# Mutating a minibinder against a DUF3052 domain-containing protein

The target is a DUF3052 domain-containing protein from Dictyobacteraceae.

Target sequence: MAINLLTKKLQMKSGQRVLLLNAPLGYLKNLEPLPEGVDPVSTPDGEFDFVQLFVKNLEELAEALPIALQAIKYDALFWIAYPKGGSKAGTDLHRDTLSQAVSEHNFSSVTLVSLDETWSAMRFRPTEQVGQ

Starting binder: SEELYRLLAKAQEAQDEYQEKGRKFDPEDYKKFKKLEKEFKKLFKKAEGFTDKEIFLLKSALEDVENQLYFMRQ

Predicted complex (target, then binder):
Amino acid sequence: MAINLLTKKLQMKSGQRVLLLNAPLGYLKNLEPLPEGVDPVSTPDGEFDFVQLFVKNLEELAEALPIALQAIKYDALFWIAYPKGGSKAGTDLHRDTLSQAVSEHNFSSVTLVSLDETWSAMRFRPTEQVGQ
Amino acid sequence: SEELYRLLAKAQEAQDEYQEKGRKFDPEDYKKFKKLEKEFKKLFKKAEGFTDKEIFLLKSALEDVENQLYFMRQ
Repeated sequence: MAINLLTKKLQMKSGQRVLLLNAPLGYLKNLEPLPEGVDPVSTPDGEFDFVQLFVKNLEELAEALPIALQAIKYDALFWIAYPKGGSKAGTDLHRDTLSQAVSEHNFSSVTLVSLDETWSAMRFRPTEQVGQ
Repeated sequence: SEELYRLLAKAQEAQDEYQEKGRKFDPEDYKKFKKLEKEFKKLFKKAEGFTDKEIFLLKSALEDVENQLYFMRQ
């Protein structure tokens, strides 16, 4: 069974409950073949081991972040994806503005990865779990 | 390109270990990512014959390593 490099980069593991919020059309194909026992859903139902939220700007982040926060298990995998290119791509999101906005909810950024030519994704953990 | 995929796996392993720890700064982790940065840069200079997909993977991996080095110094 082939291993998808993107799911590996995102630390998506076999058997995880996965929520993909606001994912662009076709994103799920980029995750194939999925880890065994993973069947991503787009609507919250209980708590999840892996949540990935796509937002195009700060306004969308403010609207969607509460939904993602209610859906994620404590210190589970939490990714927020945003467009590359900053203001040239029509977004007020970039590495620092995203980190700052989410820090107000007691989550700290720990890594940033490239998903494709259009999207970057930043991983967040509860601030008390991010090293001293 | 066998060398590219070997480096990608090595970088992923380093990232997995770092993310699990959640450490803010560790000189050993920093040295490991600096070494990976150098290895990816060297590979990029001799990427003759790489496919467009392989070039994308290489550029993406270098970007990821450089972003990780940034977060480790915050």

All structures and binding changes here are computational predictions, and none has been measured.

## Step 1: F71Y

F71Y is predicted to bind about as well as the starting design. In the binder's third helix, F71 rests against the target's R95, S109, V110, T111, L112 and M122. Tyrosine keeps only S109, T111 and L112, and binder Q68 loses its hydrogen bond to the target's V110 backbone. Meanwhile, binder D16 meets target Q11 and binder E20 forms a salt bridge with target R123. The gains may offset the losses, and F71 stays.

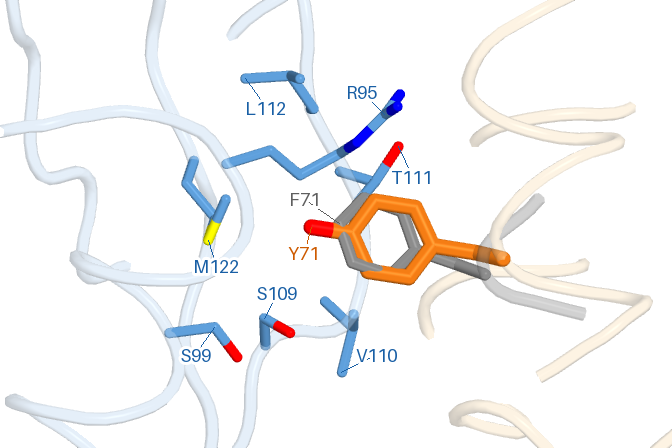
F71Y near target R95, V110, T111 and L112, with the old side chain in gray, the new one in orange and target residues in blue. The close-ups each come from a single predicted structure, whose polar contacts are dashed; the text counts only contacts that most of the models share.

## Step 2: E63P

E63P is predicted to impair binding. Binder E63, in the third helix, forms a salt bridge with target K84, whereas proline makes no lasting contact. Contacts also shift elsewhere: binder D16 and R23 gain some, while Q15, Q19 and L57 lose some. Proline lacks the backbone NH needed for helical hydrogen bonding, so it may distort the helix as well as remove the charge. E63 is kept.

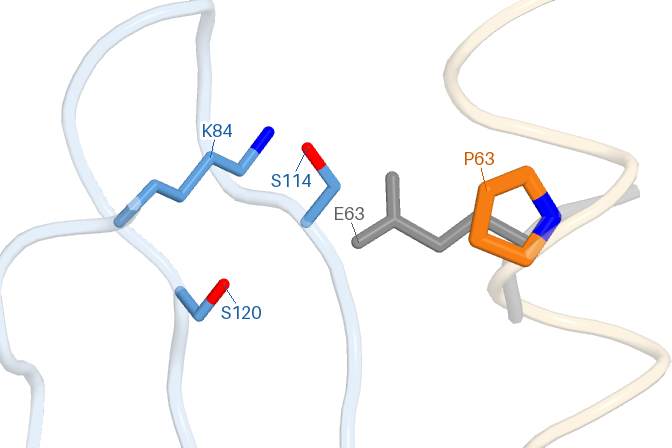
E63P with target K84, S114 and S120.

## Step 3: N67I

N67I is expected to be a much weaker binder than the starting design. N67, another third-helix residue, hydrogen bonds to target R95 and lies against target L112. With isoleucine, the binder cannot be placed reliably, so there are no new contacts to compare. A branched, nonpolar side chain cannot hydrogen bond to arginine and may fit poorly here. The mutation is dropped.

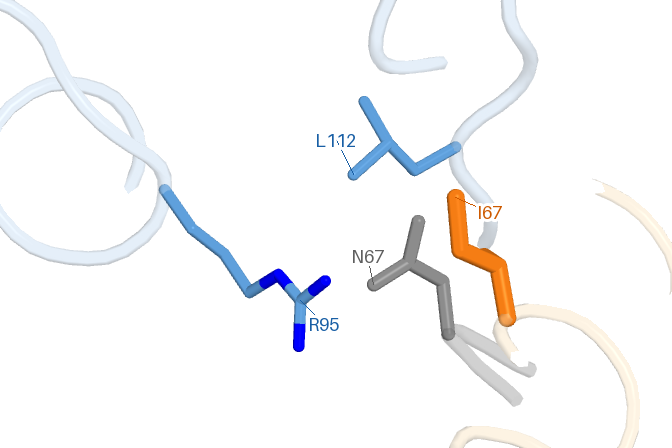
N67I with target R95 and L112.

## Step 4: Q19E

With Q19E, the design is predicted to bind better. Q19, in the binder's first helix, hydrogen bonds to target Q11 and R123 and touches T111. Glutamate rests against Q11 and forms a salt bridge with R123. It is nearly the same size as glutamine, so the added charge beside an arginine is the likely benefit.

Binder D16 also pairs with target K8, and binder R23 hydrogen bonds to target T111 and the V110 backbone. Both changes appeared with E63P too, so they are evidently no guarantee of improvement. The binder gives up its Q15 bond to T111, its L57 contact with L5 and its N67 bond to R95. The Q19E variant becomes the best design so far.

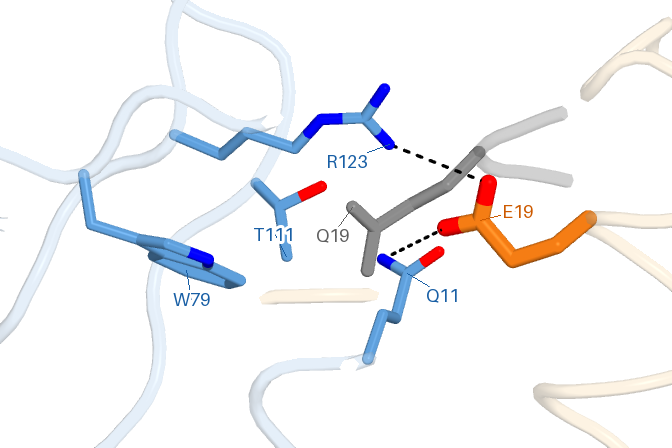
Q19E with target Q11, W79, T111 and R123.

## Step 5: F56L

F56L leaves predicted binding essentially unchanged from the Q19E design. Binder F56, in the third helix, lies against target D116 and E117. The smaller leucine reaches only E117, and binder S60 loses a hydrogen bond to target S114. An aromatic ring seems unnecessary against this acidic patch, but with no gain, F56 remains.

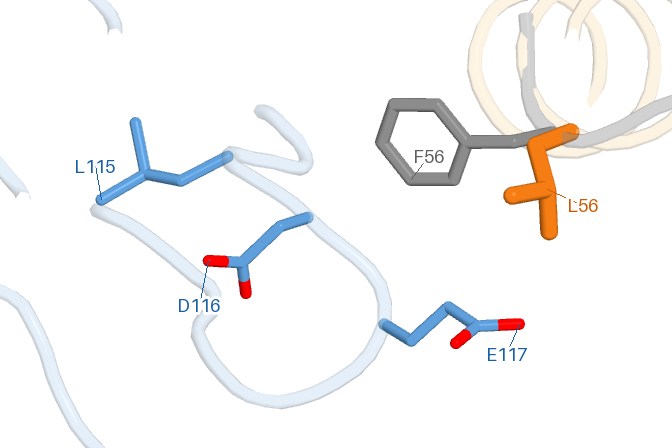
F56L with target L115, D116 and E117.

## Step 6: F71G

F71G comes out far behind the best design so far in the prediction. Binder F71 covers the target strand from S109 to L112, and glycine holds on to none of it. Binder N67 regains its bond to target R95, which does not make up the difference. Removing the ring probably leaves the strand uncovered, and glycine may also loosen the helix. F71 is retained.

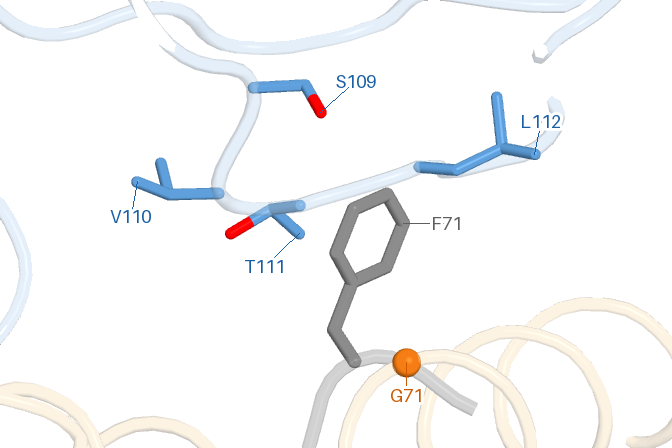
F71G with target S109, V110, T111 and L112.

## Step 7: D64E

D64E is predicted to bind much worse. D64, in the binder's third helix, forms a salt bridge with target K9, touches V113 and hydrogen bonds to the S114 backbone. Glutamate does all of this too, but the binder's S60 bond to target S114 and its E63 salt bridge with target K84 disappear. Binder R23 also comes close to the similarly charged target R125. The extra methylene may push the helix out of position, spoiling neighbouring contacts while preserving its own. D64 stays.

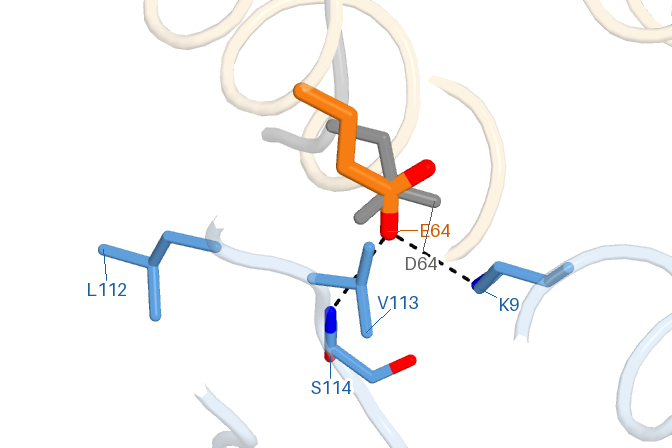
D64E with target K9, L112, V113 and S114.

## Step 8: D64K

D64K is also predicted to impair binding severely. No trustworthy bound arrangement emerges, so the lysine's contacts are unknown. It replaces the aspartate that paired with target K9 and accepted a hydrogen bond from the S114 backbone. A long, positive side chain can do neither and would probably repel K9. The mutation is discarded.

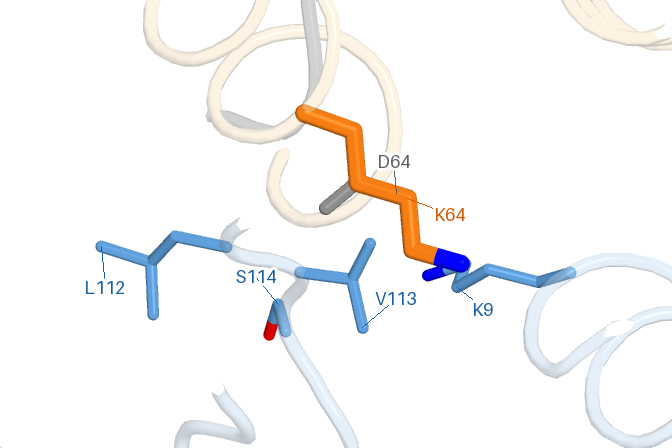
D64K, laid onto the earlier design's pose, with target K9, L112, V113 and S114.

## Step 9: F71D

The prediction puts F71D far behind the best design so far. Aspartate trades the ring's contact with target S109 to L112 for a salt bridge with target R95. Binder N67 also bonds to R95, while binder E19 leaves target Q11 and binder S60 leaves target S114. Together with F71G, this suggests that the position needs nonpolar bulk, for which a new charge pair is no substitute. F71 is kept.

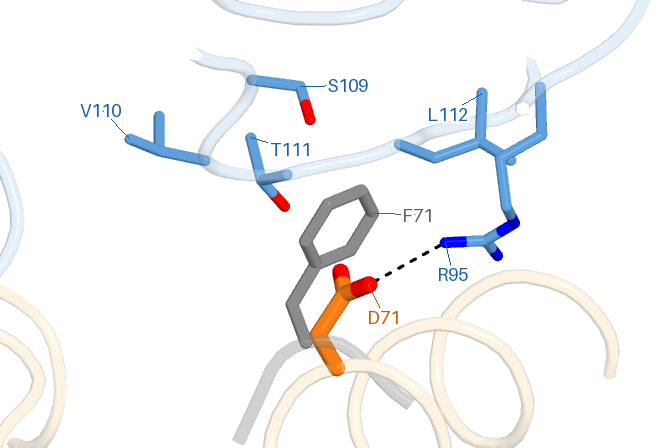
F71D with target R95, S109, V110, T111 and L112.

## Step 10: Q15S

Q15S is expected to be a stronger binder. In the Q19E design, this first-helix position has no persistent contact with the target, and serine adds none. Nearby, binder Q12 gains a hydrogen bond to the target's K8 backbone, while binder R23 loses its bond to target T111. A smaller side chain might let the helix settle differently, but the contacts give no clear explanation. The best design so far now carries Q19E and Q15S.

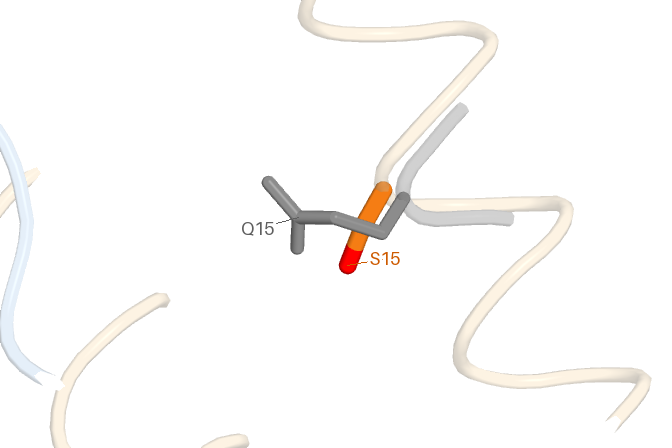
Q15S, with no target residue close enough to be drawn.

## Step 11: N67Y

N67Y is predicted to bind far worse than this double mutant. Binder N67 here touches target L112, and tyrosine extends that contact to V113. Binder Q12, however, loses its bond to the target's K8 backbone. The ring may be too bulky for the site and displace the binder, so touching more of the target need not help. N67 remains.

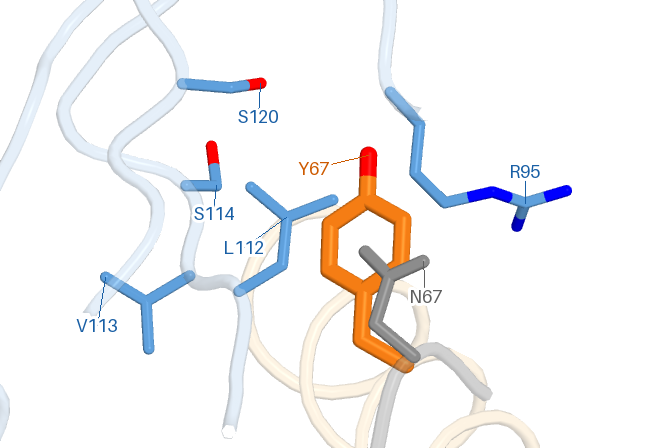
N67Y with target R95, L112, V113, S114 and S120.

## Step 12: R23K

R23K is expected to be a weaker binder. R23, in the loop after the binder's first helix, lies against target V110 and hydrogen bonds to its backbone, close to the positive target R123. Lysine still touches V110 but bonds to T111 instead. It apparently gives up a useful backbone bond without relieving the repulsion from R123. The mutation is not carried forward.

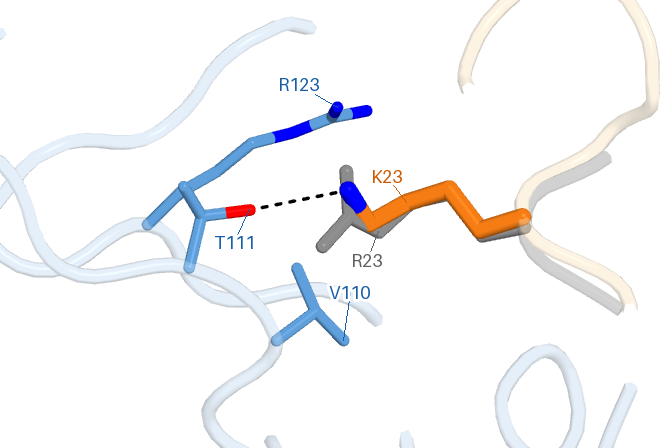
R23K with target V110, T111 and R123.

## Step 13: F71I

F71I comes out level with the best design so far in the prediction. Isoleucine keeps the contacts with target V110, T111 and L112 but no longer reaches R95 or S109. Binder G22, K24 and N67 pick up target R125, G131 and R95, respectively, while binder R23 loses its bond to the V110 backbone. Hydrophobic coverage of the strand seems to matter more than aromaticity. F71 stays, since nothing is gained overall.

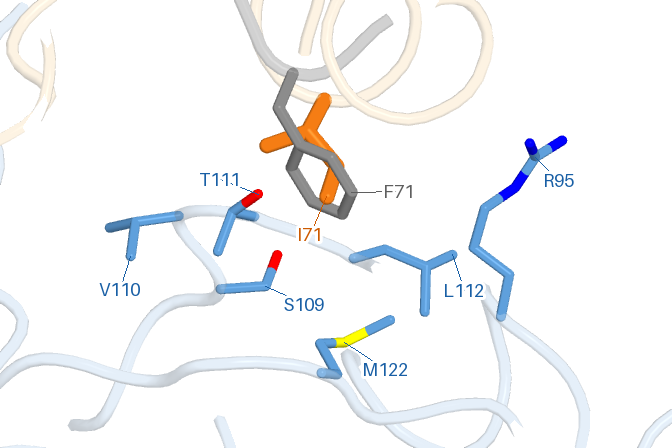
F71I with target R95, S109, V110, T111, L112 and M122.

## Step 14: R23H

R23H is predicted to improve binding. Histidine keeps the contact with target V110, though not the bond to its backbone, and both rests against and hydrogen bonds to target R125. The clash of like charges with target R123 is gone. The binder also gains hydrogen bonds from the G22 backbone to R125, from N67 to R95 and from Q68 to the V110 backbone.

Histidine is mostly uncharged at neutral pH, so it probably suits this arginine-rich surface better than arginine or lysine does. R23H joins Q19E and Q15S in the best design so far.

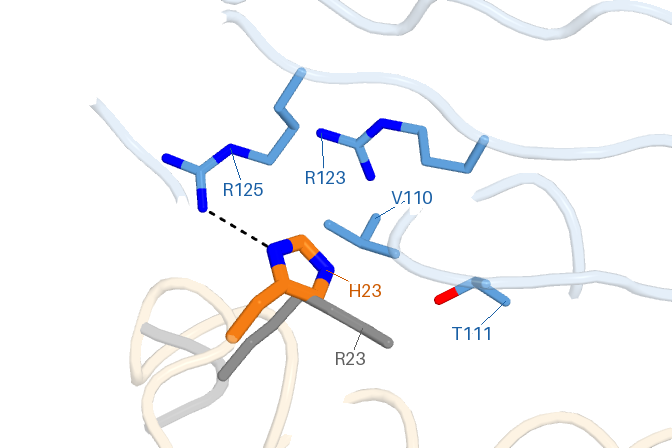
R23H with target V110, T111, R123 and R125.

## Step 15: Y18G

Y18G is predicted to bind much worse than the triple mutant. Y18, in the binder's first helix, only grazes target V110. Glycine loses that contact, while binder D16 gains a salt bridge with target K8. These small changes do not account for so large a drop. Tyrosine may support the binder's own fold, which a flexible glycine could weaken. Y18 is retained.

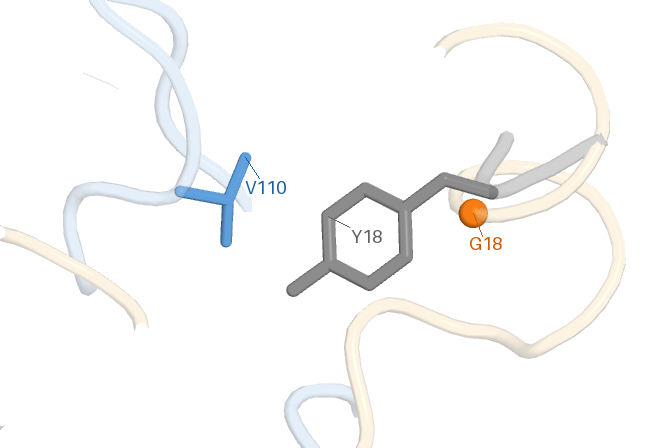
Y18G with target V110.

## Step 16: K42E

K42E makes no appreciable difference to predicted binding. The position lies in the binder's second helix, and neither lysine nor glutamate is in regular contact with the target. That is probably why even a charge reversal is tolerated. K42 stays.

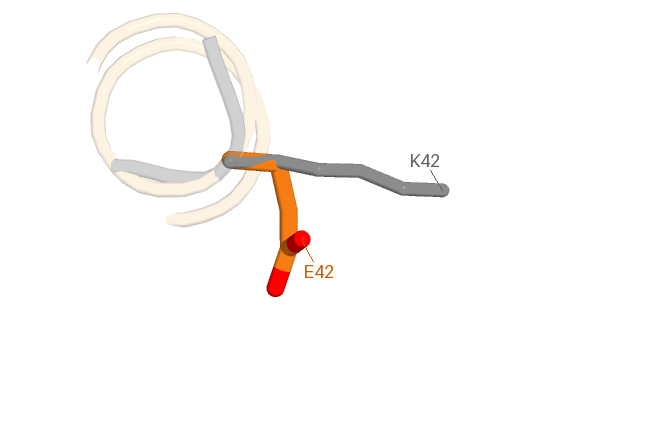
K42E, with no target residue near enough to be shown.

## Step 17: N67E

N67E is expected to bind about as well as the best design so far. Glutamate turns the binder's hydrogen bond with target R95 into a salt bridge and still touches target L112. Unlike isoleucine and tyrosine, it offers a slender chain with a polar tip, which seems to suit the site. The charge brings no clear advantage, so N67 is kept.

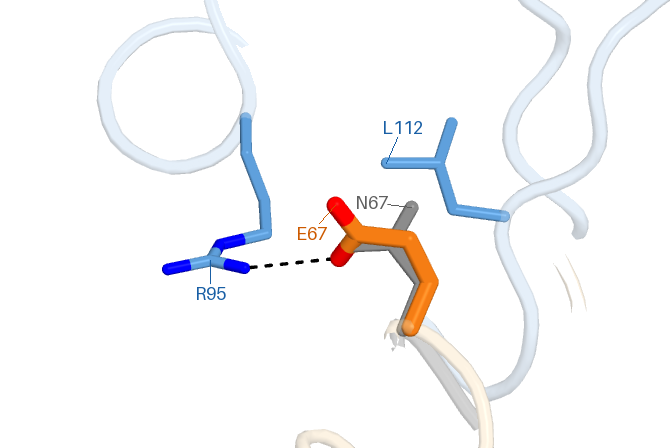
N67E with target R95 and L112.

## Step 18: E63Q

With E63Q, the prediction is about even with the best design so far. The binder loses its salt bridge with target K84, and glutamine merely brushes target K84 and S114. That bridge therefore seems dispensable, which suggests that E63P suffered mainly from proline's effect on the helix. E63 remains.

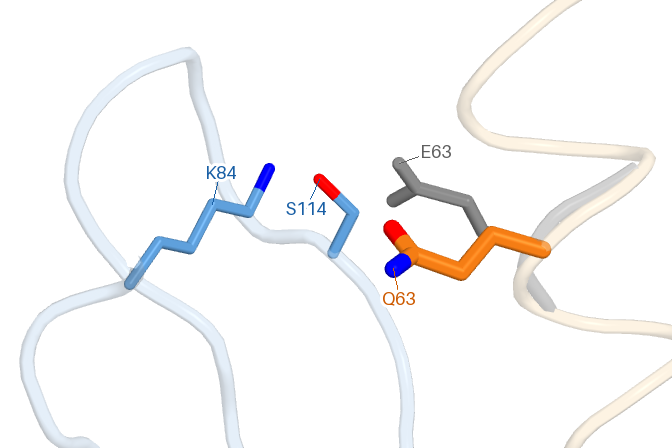
E63Q with target K84 and S114.

## Step 19: D64A

D64A comes out behind in the prediction. Alanine loses the salt bridge with target K9, the contact with V113 and the bond to the S114 backbone, and makes only faint contact with L112. Binder E63 also parts from target K84. The penalty is milder than those seen with glutamate and lysine, perhaps because leaving this site empty is less disruptive than filling it with a longer side chain. D64 stays.

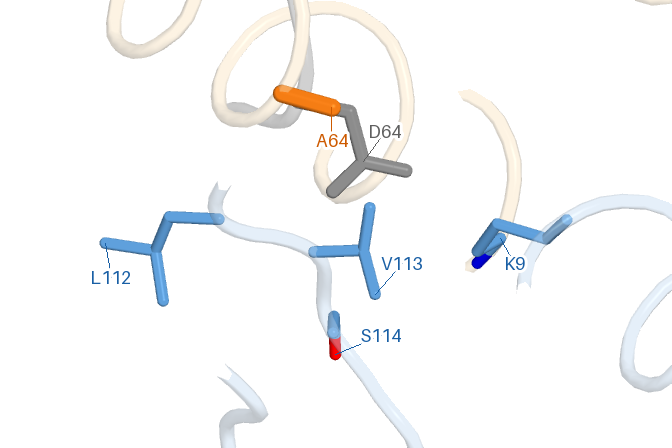
D64A with target K9, L112, V113 and S114.

## The resulting design

The best design overall carries Q15S, Q19E and R23H. It is predicted to bind far better than the starting design, and its interface is modelled with confidence.

Final binder: SEELYRLLAKAQEASDEYEEKGHKFDPEDYKKFKKLEKEFKKLFKKAEGFTDKEIFLLKSALEDVENQLYFMRQ

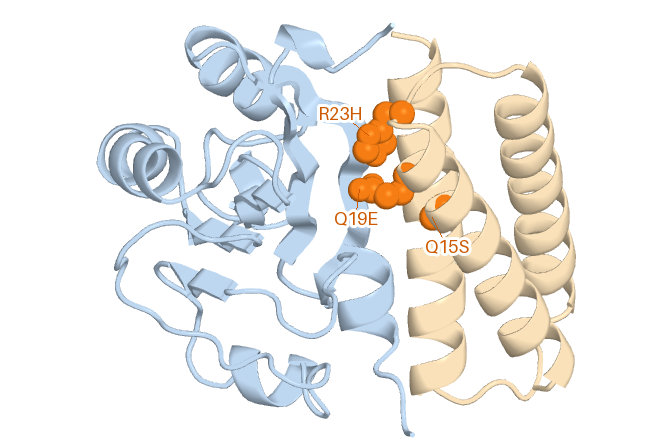
The whole final complex, with the target in pale blue, the binder in pale orange and the side chains that differ from the start as orange spheres.

## What this target wants from a binder

The predictions favor a helix laid along target S109 to S114, held by binder positions 64, 67 and 71. Position 64 does best with aspartate, which reaches target K9 and the S114 backbone; glutamate, lysine and alanine all fall short. Position 67 suits asparagine or glutamate facing target R95, and fares poorly with isoleucine or tyrosine. Position 71 needs a substantial, largely nonpolar side chain such as phenylalanine, tyrosine or isoleucine, and does not tolerate glycine or aspartate.

Near target R123 and R125, the predictions favor glutamate at binder position 19 and histidine at 23, in preference to a positive side chain at 23. Serine is preferred to glutamine at 15, for unclear reasons. Binder Q12, D16, Q68 and Y70 add hydrogen bonds in the final model, but their importance is untested.

Binder positions 42, 56 and 63 accept glutamate, leucine and glutamine, respectively, with little predicted effect. The predictions argue against proline at 63 and glycine at 18, both within helices, even though the original residues' contacts with the target appear minor.